The starting design is a 93-residue minibinder that lays its first strand and first helix against a Type I restriction enzyme HsdR N-terminal domain-containing protein from Bacteroidia bacterium. Every structure and every effect on binding described here is a computational prediction rather than a measurement.

Target sequence, which may be one domain of the protein: MVIDIYRSTYVPRLRREGSVVYIYDDFRGLWVVLQPEEGVRQCLLHYLVEECGYPKLRISVERKVTVNGQSQRADVVVYDRRGGVYLLVECKAPSVRITETALAQVVRYSVSVGAQHMAVSNGLEHYVFCRSGDVPRQLQSYPTAPG

Starting design: QKIFAFRDNKTELRIEKTDGKYKLILAKVKPPDDTTEFYFFNDEDDDDDPDDPEVEEEVTFDIDSEEEVRRLLKKWVVFGGDFDAFLDYLRKR

Backbone model:
């Protein structure tokens, strides 16, 4: 199945102040400087909520997560009902090609965090994995909403 | 009828609806300069916009549905509101 995050009814909220353009981040409740990566993040998150049924309240953006007692910063974290990390997502601008080296780094990070799923997206390509023993399995879609 | 408009100092995007049809108008604009004086009178809230940009290039596309309009708006944002990148995408779709 082709993943199309642009299907949702979401329409970006934009604001210009002088030469700077802002996009409203519905997940943090604040205006942020618009960059292509942020556009991808907003479109993806609205897709997860609207099309995949993810609970908005369990999605955190730019959150610190603790890994072996050390604080790490995650781009997007989705929590399950028990507070565990259900999905990690790394968002990139569409101009960024997603290499196998970059995927390996995200997979290693996801293992350290204990995430059930991990994904990397540039808004055009989506690489989604679930943890399966020592070797992650690639999925054809974002996982079903956390229970 | 104008249903969406956004402009920065480089690019303008407008969406207009007429008779159930949609037009996407993409324009490359000249950045504002310090010669843009404020008006002697305040304009009314109507279609008289005194800060209309100087347009260097403008292209129009016909769009068949509101769903496709929403998809294209999101892609325009994801391409950073960049005239050349989005125009290239539109011509290849």
């Amino acid at each position: 199945m082709v993943i199309d995050i642009y299907r949702s009814t979401y329409v970006p909220r934009l604001r210009r102040e002088g030469s700077v353009v802002y996009i409203y981040d519905d997940f943090r409740g604040l205006w942020v400087v618009l960059q292509p990566e942020e556009g991808v993040r907003q479109c993806l998150l609205h897709y997860l909520v609207e099309e995949c049924g993810y609970p908005k309240l369990r999605i955190s953006v730019e959150r610190k997560v603790t890994v072996n007692g050390q604080s790490q910063r995650a781009d997007v974290v989705v929590y399950d009902r028990r507070g565990g990390v259900y999905l990690l997502v790394e968002c990139k601008a569409p101009s960024v090609r997603i290499t196998e080296t970059a995927l390996a780094q995200v997979v290693r990070y996801s293992v350290s965090v204990g995430a059930q799923h991990m994904a990397v997206s540039n808004g055009l390509e989506h690489y989604v994995f679930c943890r399966s023993g020592d070797v992650p399995r690639q999925l054809q879609s974002y996982p079903t909403a956390p229970g | 009828q104008k249903i969406f408009a956004f402009r920065d100092n480089k690019t303008e995007l407008r969406i207009e609806k007429t008779d159930g049809k949609y037009k996407l108008i993409l324009a490359k604009v000249k950045p504002p300069d310090d010669t843009t004086e404020f008006y002697f009178f305040n304009d009314e809230d109507d279609d008289d916009d005194p800060d209309d940009p100087e347009v260097e290039e403008e292209v129009t596309f016909d769009i068949d549905s509101e769903e496709e309009v929403r998809r294209l708006l999101k892609k325009w944002v994801v391409f950073g509101g960049d005239f050349d990148a989005f125009l290239d995408y539109l011509r290849k779709r």

On the binder's strand, F6 rests on target L14 and V21, R7 makes a backbone hydrogen bond to target R16, and D8 touches target V21. Just beyond the strand, binder N9 meets target S19.

On the binder's helix, R70 lies against target T9 and V11. Binder R71 forms a salt bridge with target D4 and, like binder K75, leans on target Y6. Binder K74 reaches into a target loop and hydrogen-bonds to its backbone at Y6, S8 and Y10. Binder W76 and V77 meet the hydrophobic patch around target L14, while binder V78 sits among target Y6, G39, V40 and P94.

## Variant 1: T36V

The predicted interaction between the target and the T36V variant suffers. The mutation swaps a hydroxyl for a methyl group in a binder loop, where neither residue keeps contact with the target. The backbone hydrogen bond from binder R7 to target R16 disappears, but the local contacts do not explain why. The starting design remains the working design.

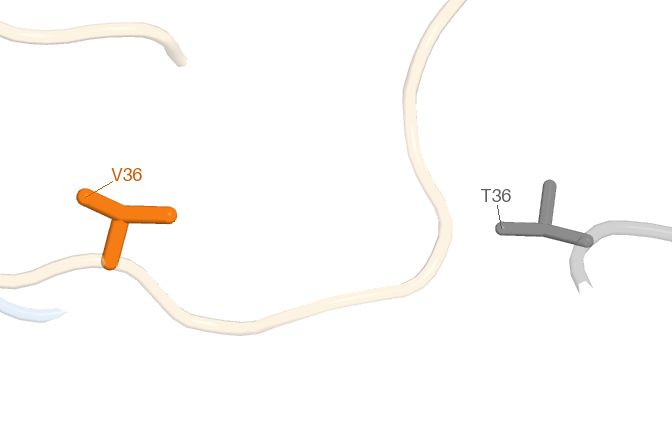
T36V, with no target residue near enough to draw; close-ups show the old side chain in gray, the new one in orange and target residues in blue. Dashes in these pictures mark polar contacts in a single prediction; the description keeps to bonds found in a majority of the models.

## Variant 2: D8H

Comparing D8H with the working design, the advantage in predicted binding goes to the variant. Aspartate at this strand position touches only target V21, whereas histidine also reaches target L34. A largely neutral ring probably suits these hydrophobic neighbors better than a carboxylate does. Binder R71 also gains packing against target D4, and binder L73 against target P12. D8H is carried forward into the working design.

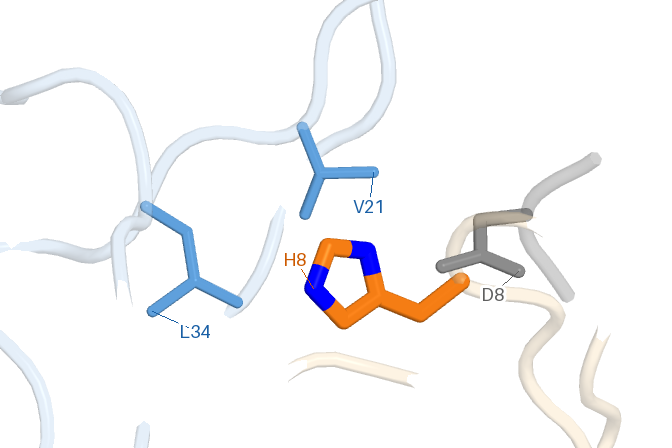
D8H beside target V21 and L34.

## Variant 3: R71W, K75E, V78I

The R71W, K75E, V78I variant's modelled engagement with the target fades sharply. All three original helix residues touch target Y6, and binder R71 also pairs with target D4. The variant cannot be placed reliably, so its contacts are unknown. Lost positive charge or added bulk could be responsible, and the mutations are not kept.

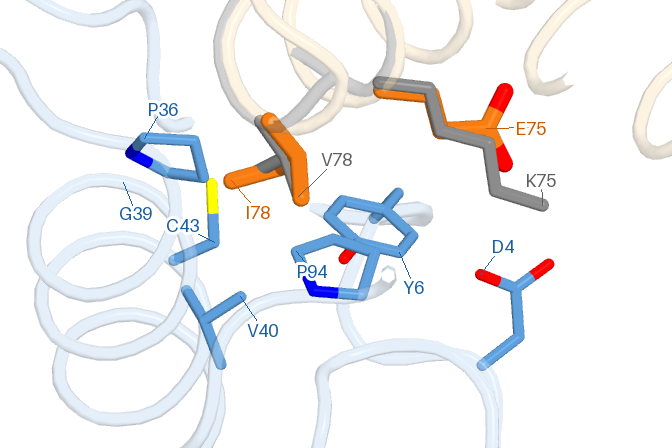
V78I and K75E, with target residues including D4, Y6, V40 and P94.

## Variant 4: F6Y, R7Q, E67D

With F6Y, R7Q and E67D, the binder is expected to bind the target far less avidly. In the working design, binder F6 contacts target L14, R15 and V21, of which tyrosine keeps only L14. Glutamine at binder position 7 removes a like-charge pairing with target R16, but the backbone hydrogen bond goes too. On the helix, E67D loses a glancing contact with target R7. New contacts elsewhere do not compensate. A loosened strand is a plausible cause, though no single mutation is isolated.

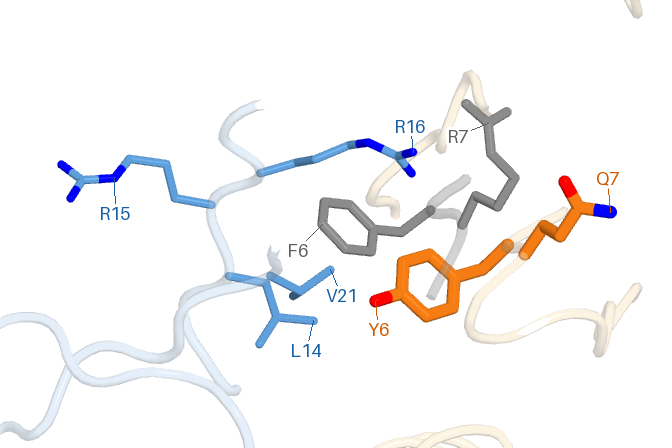
F6Y and R7Q beside target L14, R15, R16 and V21.

## Variant 5: F6L, V77L, V78L

The F6L, V77L and V78L substitutions together greatly reduce predicted affinity for the target. Binder F6 and V77 share target L14, and binder V78 lies against target G39 and V40. With leucines there, no dependable binding arrangement emerges. All three positions stay hydrophobic, which suggests that shape matters for at least one of them.

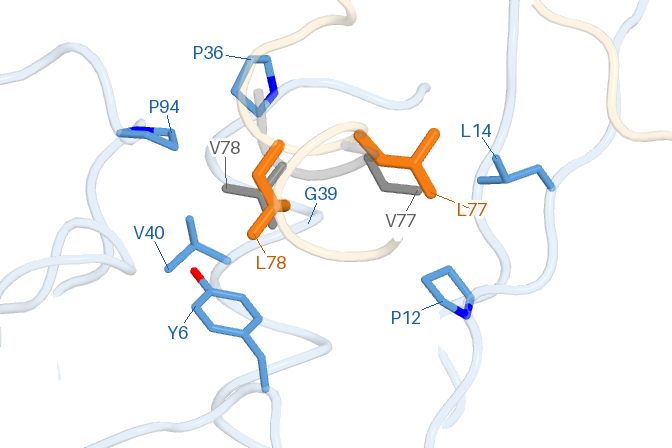
V78L and V77L, with target residues including P12, L14, G39 and V40.

## Variant 6: V78W

The computed interaction between the target and the V78W variant suffers badly. Valine on the binder helix fits among target Y6, G39, V40 and P94, while the tryptophan variant has no well-defined position on the target. Because target G39 lacks a side chain, the binder can approach the target helix closely here, probably leaving too little room for an indole ring.

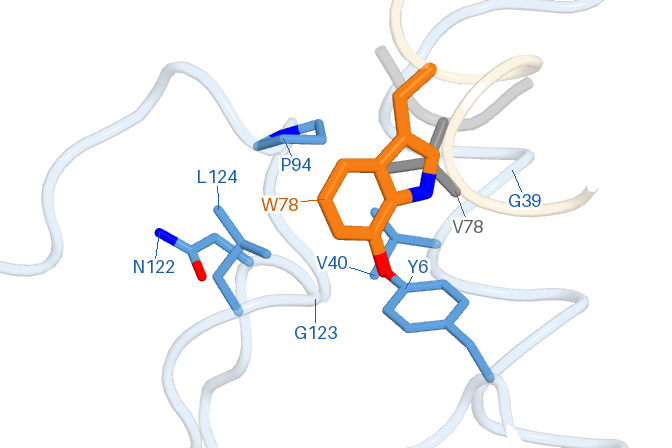
V78W, with target residues including Y6, G39, V40 and P94.

## Variant 7: H8F, K74H, V78Y

Between the H8F, K74H, V78Y variant and the working design, predicted binding strongly favors the working design. The mutations replace the histidine on target V21 and L34, the lysine bonded to the target loop, and the valine beside target G39. The resulting complex is too uncertain to read. Another large ring at binder position 78 may repeat the problem of V78W, but either of the other mutations could contribute.

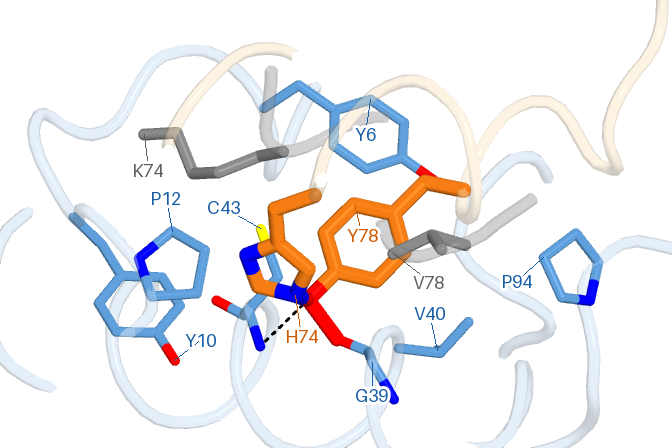
V78Y and K74H, with target residues including Y6, Y10, G39 and C43.

## Variant 8: K74Y

The K74Y variant's engagement with the target is predicted to fade steeply. Besides bonding to the loop backbone, binder K74 hydrogen-bonds to target S8 and runs alongside target Y6, Y10, P12 and C43. No trustworthy placement is found with tyrosine. Lysine's slender chain ends in an ammonium group that can donate hydrogen bonds in several directions, an arrangement that a rigid phenol probably cannot reproduce.

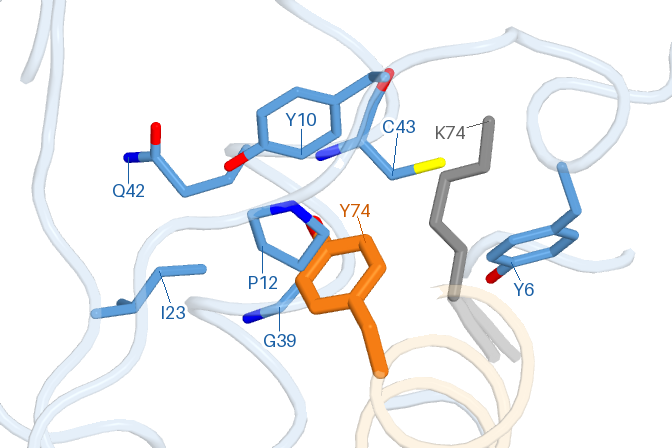
K74Y, with target residues including Y6, Y10, P12 and C43.

## Variant 9: R70A

The R70A substitution reduces modelled affinity for the target. Arginine at this helix position rests on target V11, whereas alanine makes no lasting contact. The hydrogen bond from binder R7 to target R16 is also lost, along with packing of binder R71 on target D4 and binder L73 on target P12. The long side chain may help steady the binder's seating.

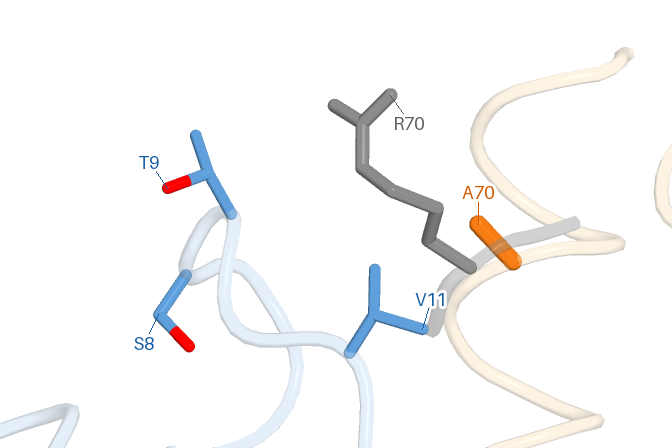
R70A beside target S8, T9 and V11.

## Variant 10: F6V

With F6V, the binder is predicted to hold the target much less avidly. Phenylalanine spans target L14, R15 and V21, and valine keeps none of these contacts. Binder R7 loses its hydrogen bond to target R16, and binder H8 leaves target V21, although binder F38 now touches it. Valine generally suits strands, so the likelier problem is that it is too short to anchor this one.

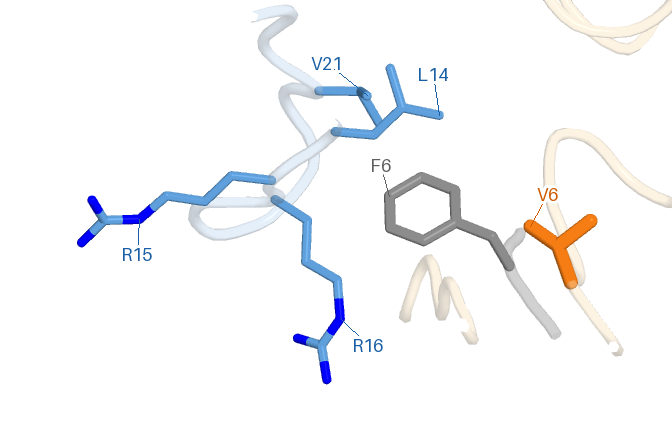
F6V beside target L14, R15, R16 and V21.

## Variant 11: R71F

The modelled interaction between the target and the R71F variant suffers severely. Arginine on the binder helix supplies both a salt bridge to target D4 and packing against target Y6. With phenylalanine, the binder's position is unresolved. A ring could in principle lie against tyrosine but cannot pair with aspartate, suggesting that the charge matters.

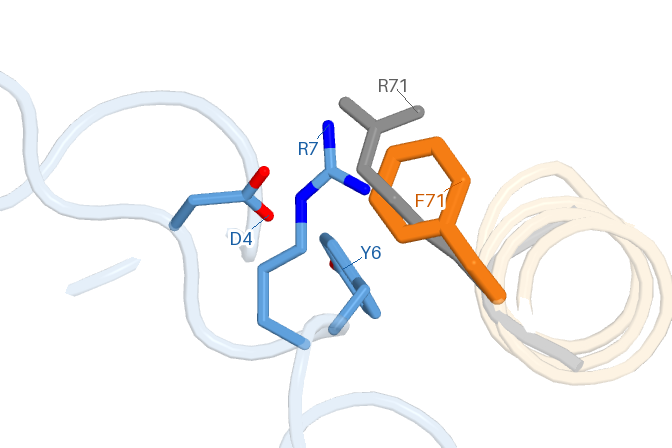
R71F beside target D4, Y6 and R7.

## Variant 12: F6Y

Setting F6Y against the working design gives the working design a large advantage in computed binding. The packing on target L14, R15 and V21 shrinks to a graze of V21. As with F6V, binder R7 loses its bond to target R16 and binder H8 leaves target V21. The added hydroxyl may be too polar or too bulky for the site. This mutation alone could account for the decline in variant 4.

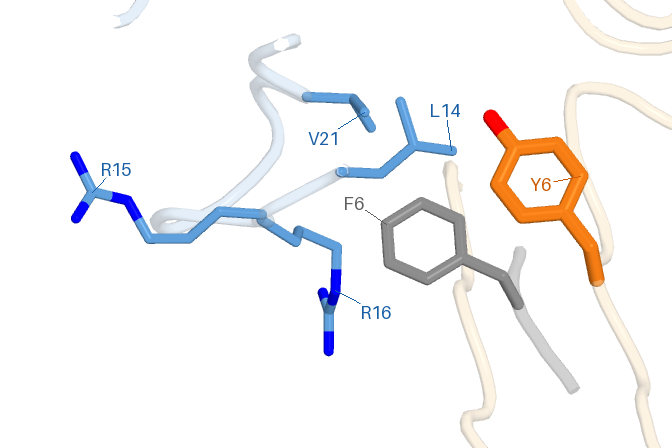
F6Y beside target L14, R15, R16 and V21.

## Variant 13: V77R

The V77R variant's predicted engagement with the target falls away sharply. Valine on the binder helix nestles against target P12, L14 and L34, while the arginine variant yields no reliable complex. Burying a long, charged side chain in this hydrophobic patch is probably costly.

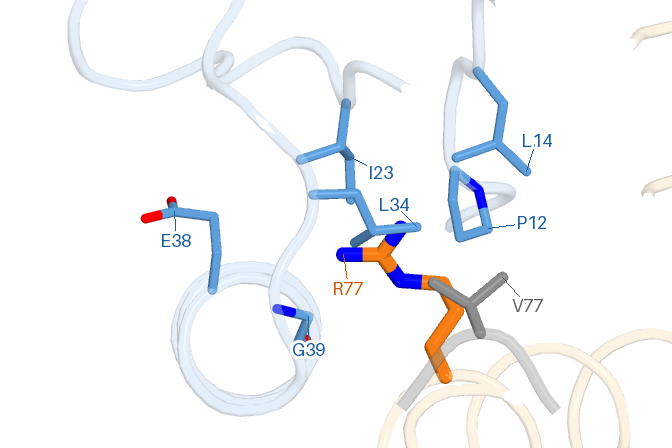
V77R laid onto the working design's pose, with target residues including P12, L14 and L34.

## Variant 14: V77A

With V77A, the binder is expected to bind far less avidly. Alanine only brushes target P12 and L34 and no longer reaches target L14. Packing by binder R71 on target D4 and binder L73 on target P12 also lapses. Together with V77R, this suggests that the site needs a nonpolar side chain large enough to fill it.

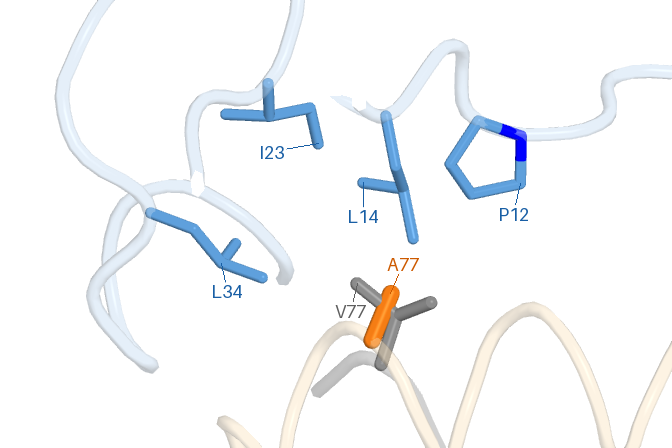
V77A beside target P12, L14, I23 and L34.

## Variant 15: H8M, R70L, K74W

The H8M, R70L and K74W substitutions greatly lower computed affinity for the target. The binder settles in a different pose. Its position 8 moves from target V21 and L34 to P36 and P94, and its position 70 from target V11 to L14, R15 and V21. Binder W74 finds hydrophobic partners, including target I23 and L34, but lacks lysine's hydrogen bonds. The new packing apparently cannot replace the original arrangement, though the mutations' separate effects are unknown.

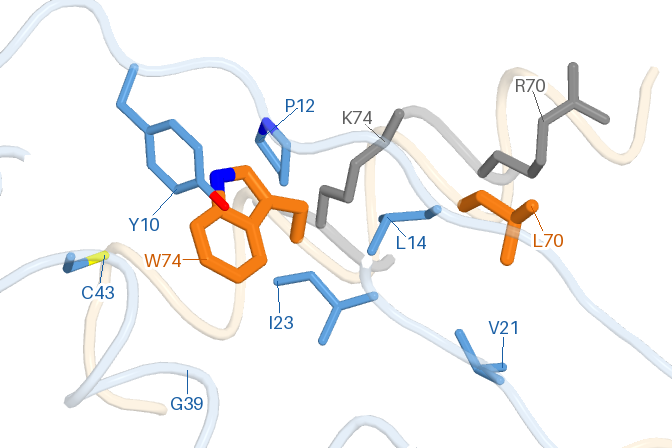
K74W and R70L with the old binder laid onto the new pose, near target residues including Y10, P12, L14 and V21.

## Variant 16: R70L, L73D, K74L

The predicted interaction between the target and the R70L, L73D, K74L variant suffers heavily. The original helix residues all face the target loop: binder R70 at target V11, binder L73 at target P12, and binder K74 at the backbone. The variant's contacts cannot be assigned with confidence. Losing lysine's hydrogen bonds and putting a carboxylate near proline are both plausible causes. The working design still carries only D8H.

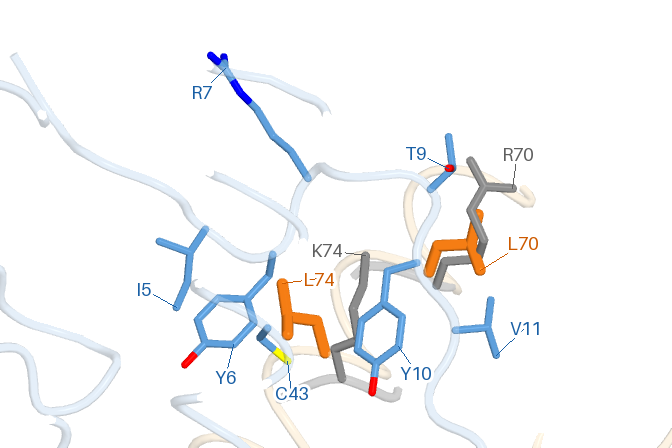
K74L and R70L laid onto the working design's pose, with target residues including Y6, Y10 and V11.

## Variant 17: T36V, F40N, K75V

Comparing T36V, F40N and K75V together with the working design, the advantage in predicted binding goes to the variant. Binder loop positions 36 and 40 have no persistent target contact before or after. On the helix, valine at position 75 rests on target Y6 as lysine did. Elsewhere, binder F79 gains target P94 and binder Y89 gains target L124, while binder L73 leaves target P12.

The added packing may explain the gain, but no one mutation can be credited. T36V was unfavorable alone in the starting design, so it need not be helping here. All three mutations are carried forward.

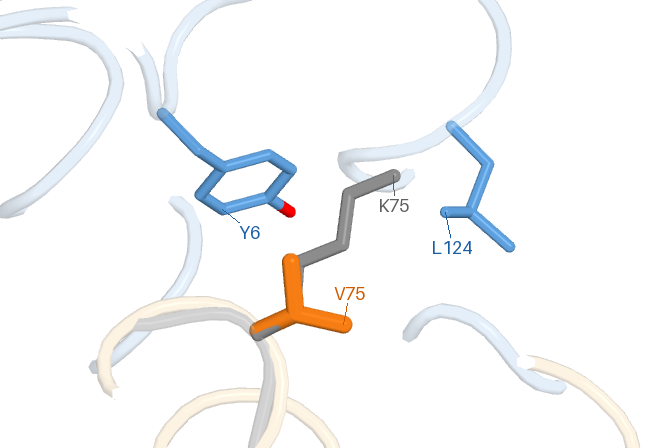
K75V beside target Y6 and L124.

## The resulting design

The best design overall is variant 17, which carries D8H, T36V, F40N and K75V. Its predicted binding is far better than that of the starting design, and its interface is modelled with confidence.

Final sequence: QKIFAFRHNKTELRIEKTDGKYKLILAKVKPPDDTVEFYNFNDEDDDDDPDDPEVEEEVTFDIDSEEEVRRLLKVWVVFGGDFDAFLDYLRKR

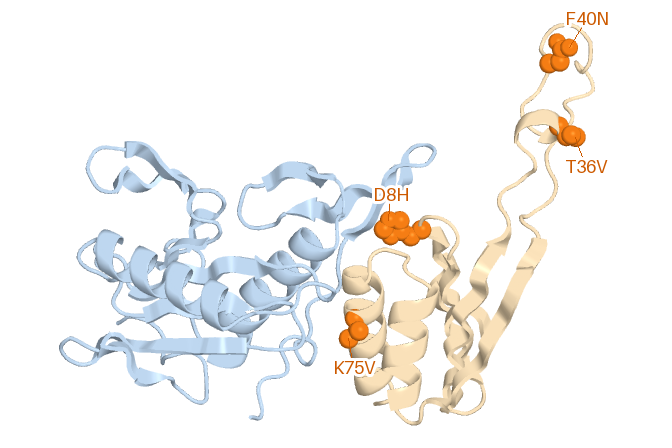
The whole final complex, with the target in pale blue, the binder in pale orange and side chains that differ from the start as orange spheres.

## What this target wants from a binder

On the binder's strand, the predictions favor phenylalanine at position 6 against target L14 and V21, a backbone hydrogen bond from position 7 to target R16, and histidine over aspartate at position 8, beside target V21 and L34.

On the binder's helix, they favor arginine over alanine at 70 to reach target V11, arginine at 71 to pair with target D4, and lysine at 74 to bond to the target loop's backbone. Valine is preferred at 77, against target P12, L14 and L34, and at 78, in the close space by target G39 and V40. Binder V75 and the contacts made by binder F79 and Y89 belong to the best design, although their individual worth is untested.

The predictions argue against shrinking binder F6 or giving it a hydroxyl, against alanine or arginine at binder position 77, and against aromatic rings at binder positions 71, 74 and 78. They favor a close hydrophobic fit with the salt bridge and hydrogen bonds intact over simply adding nonpolar bulk.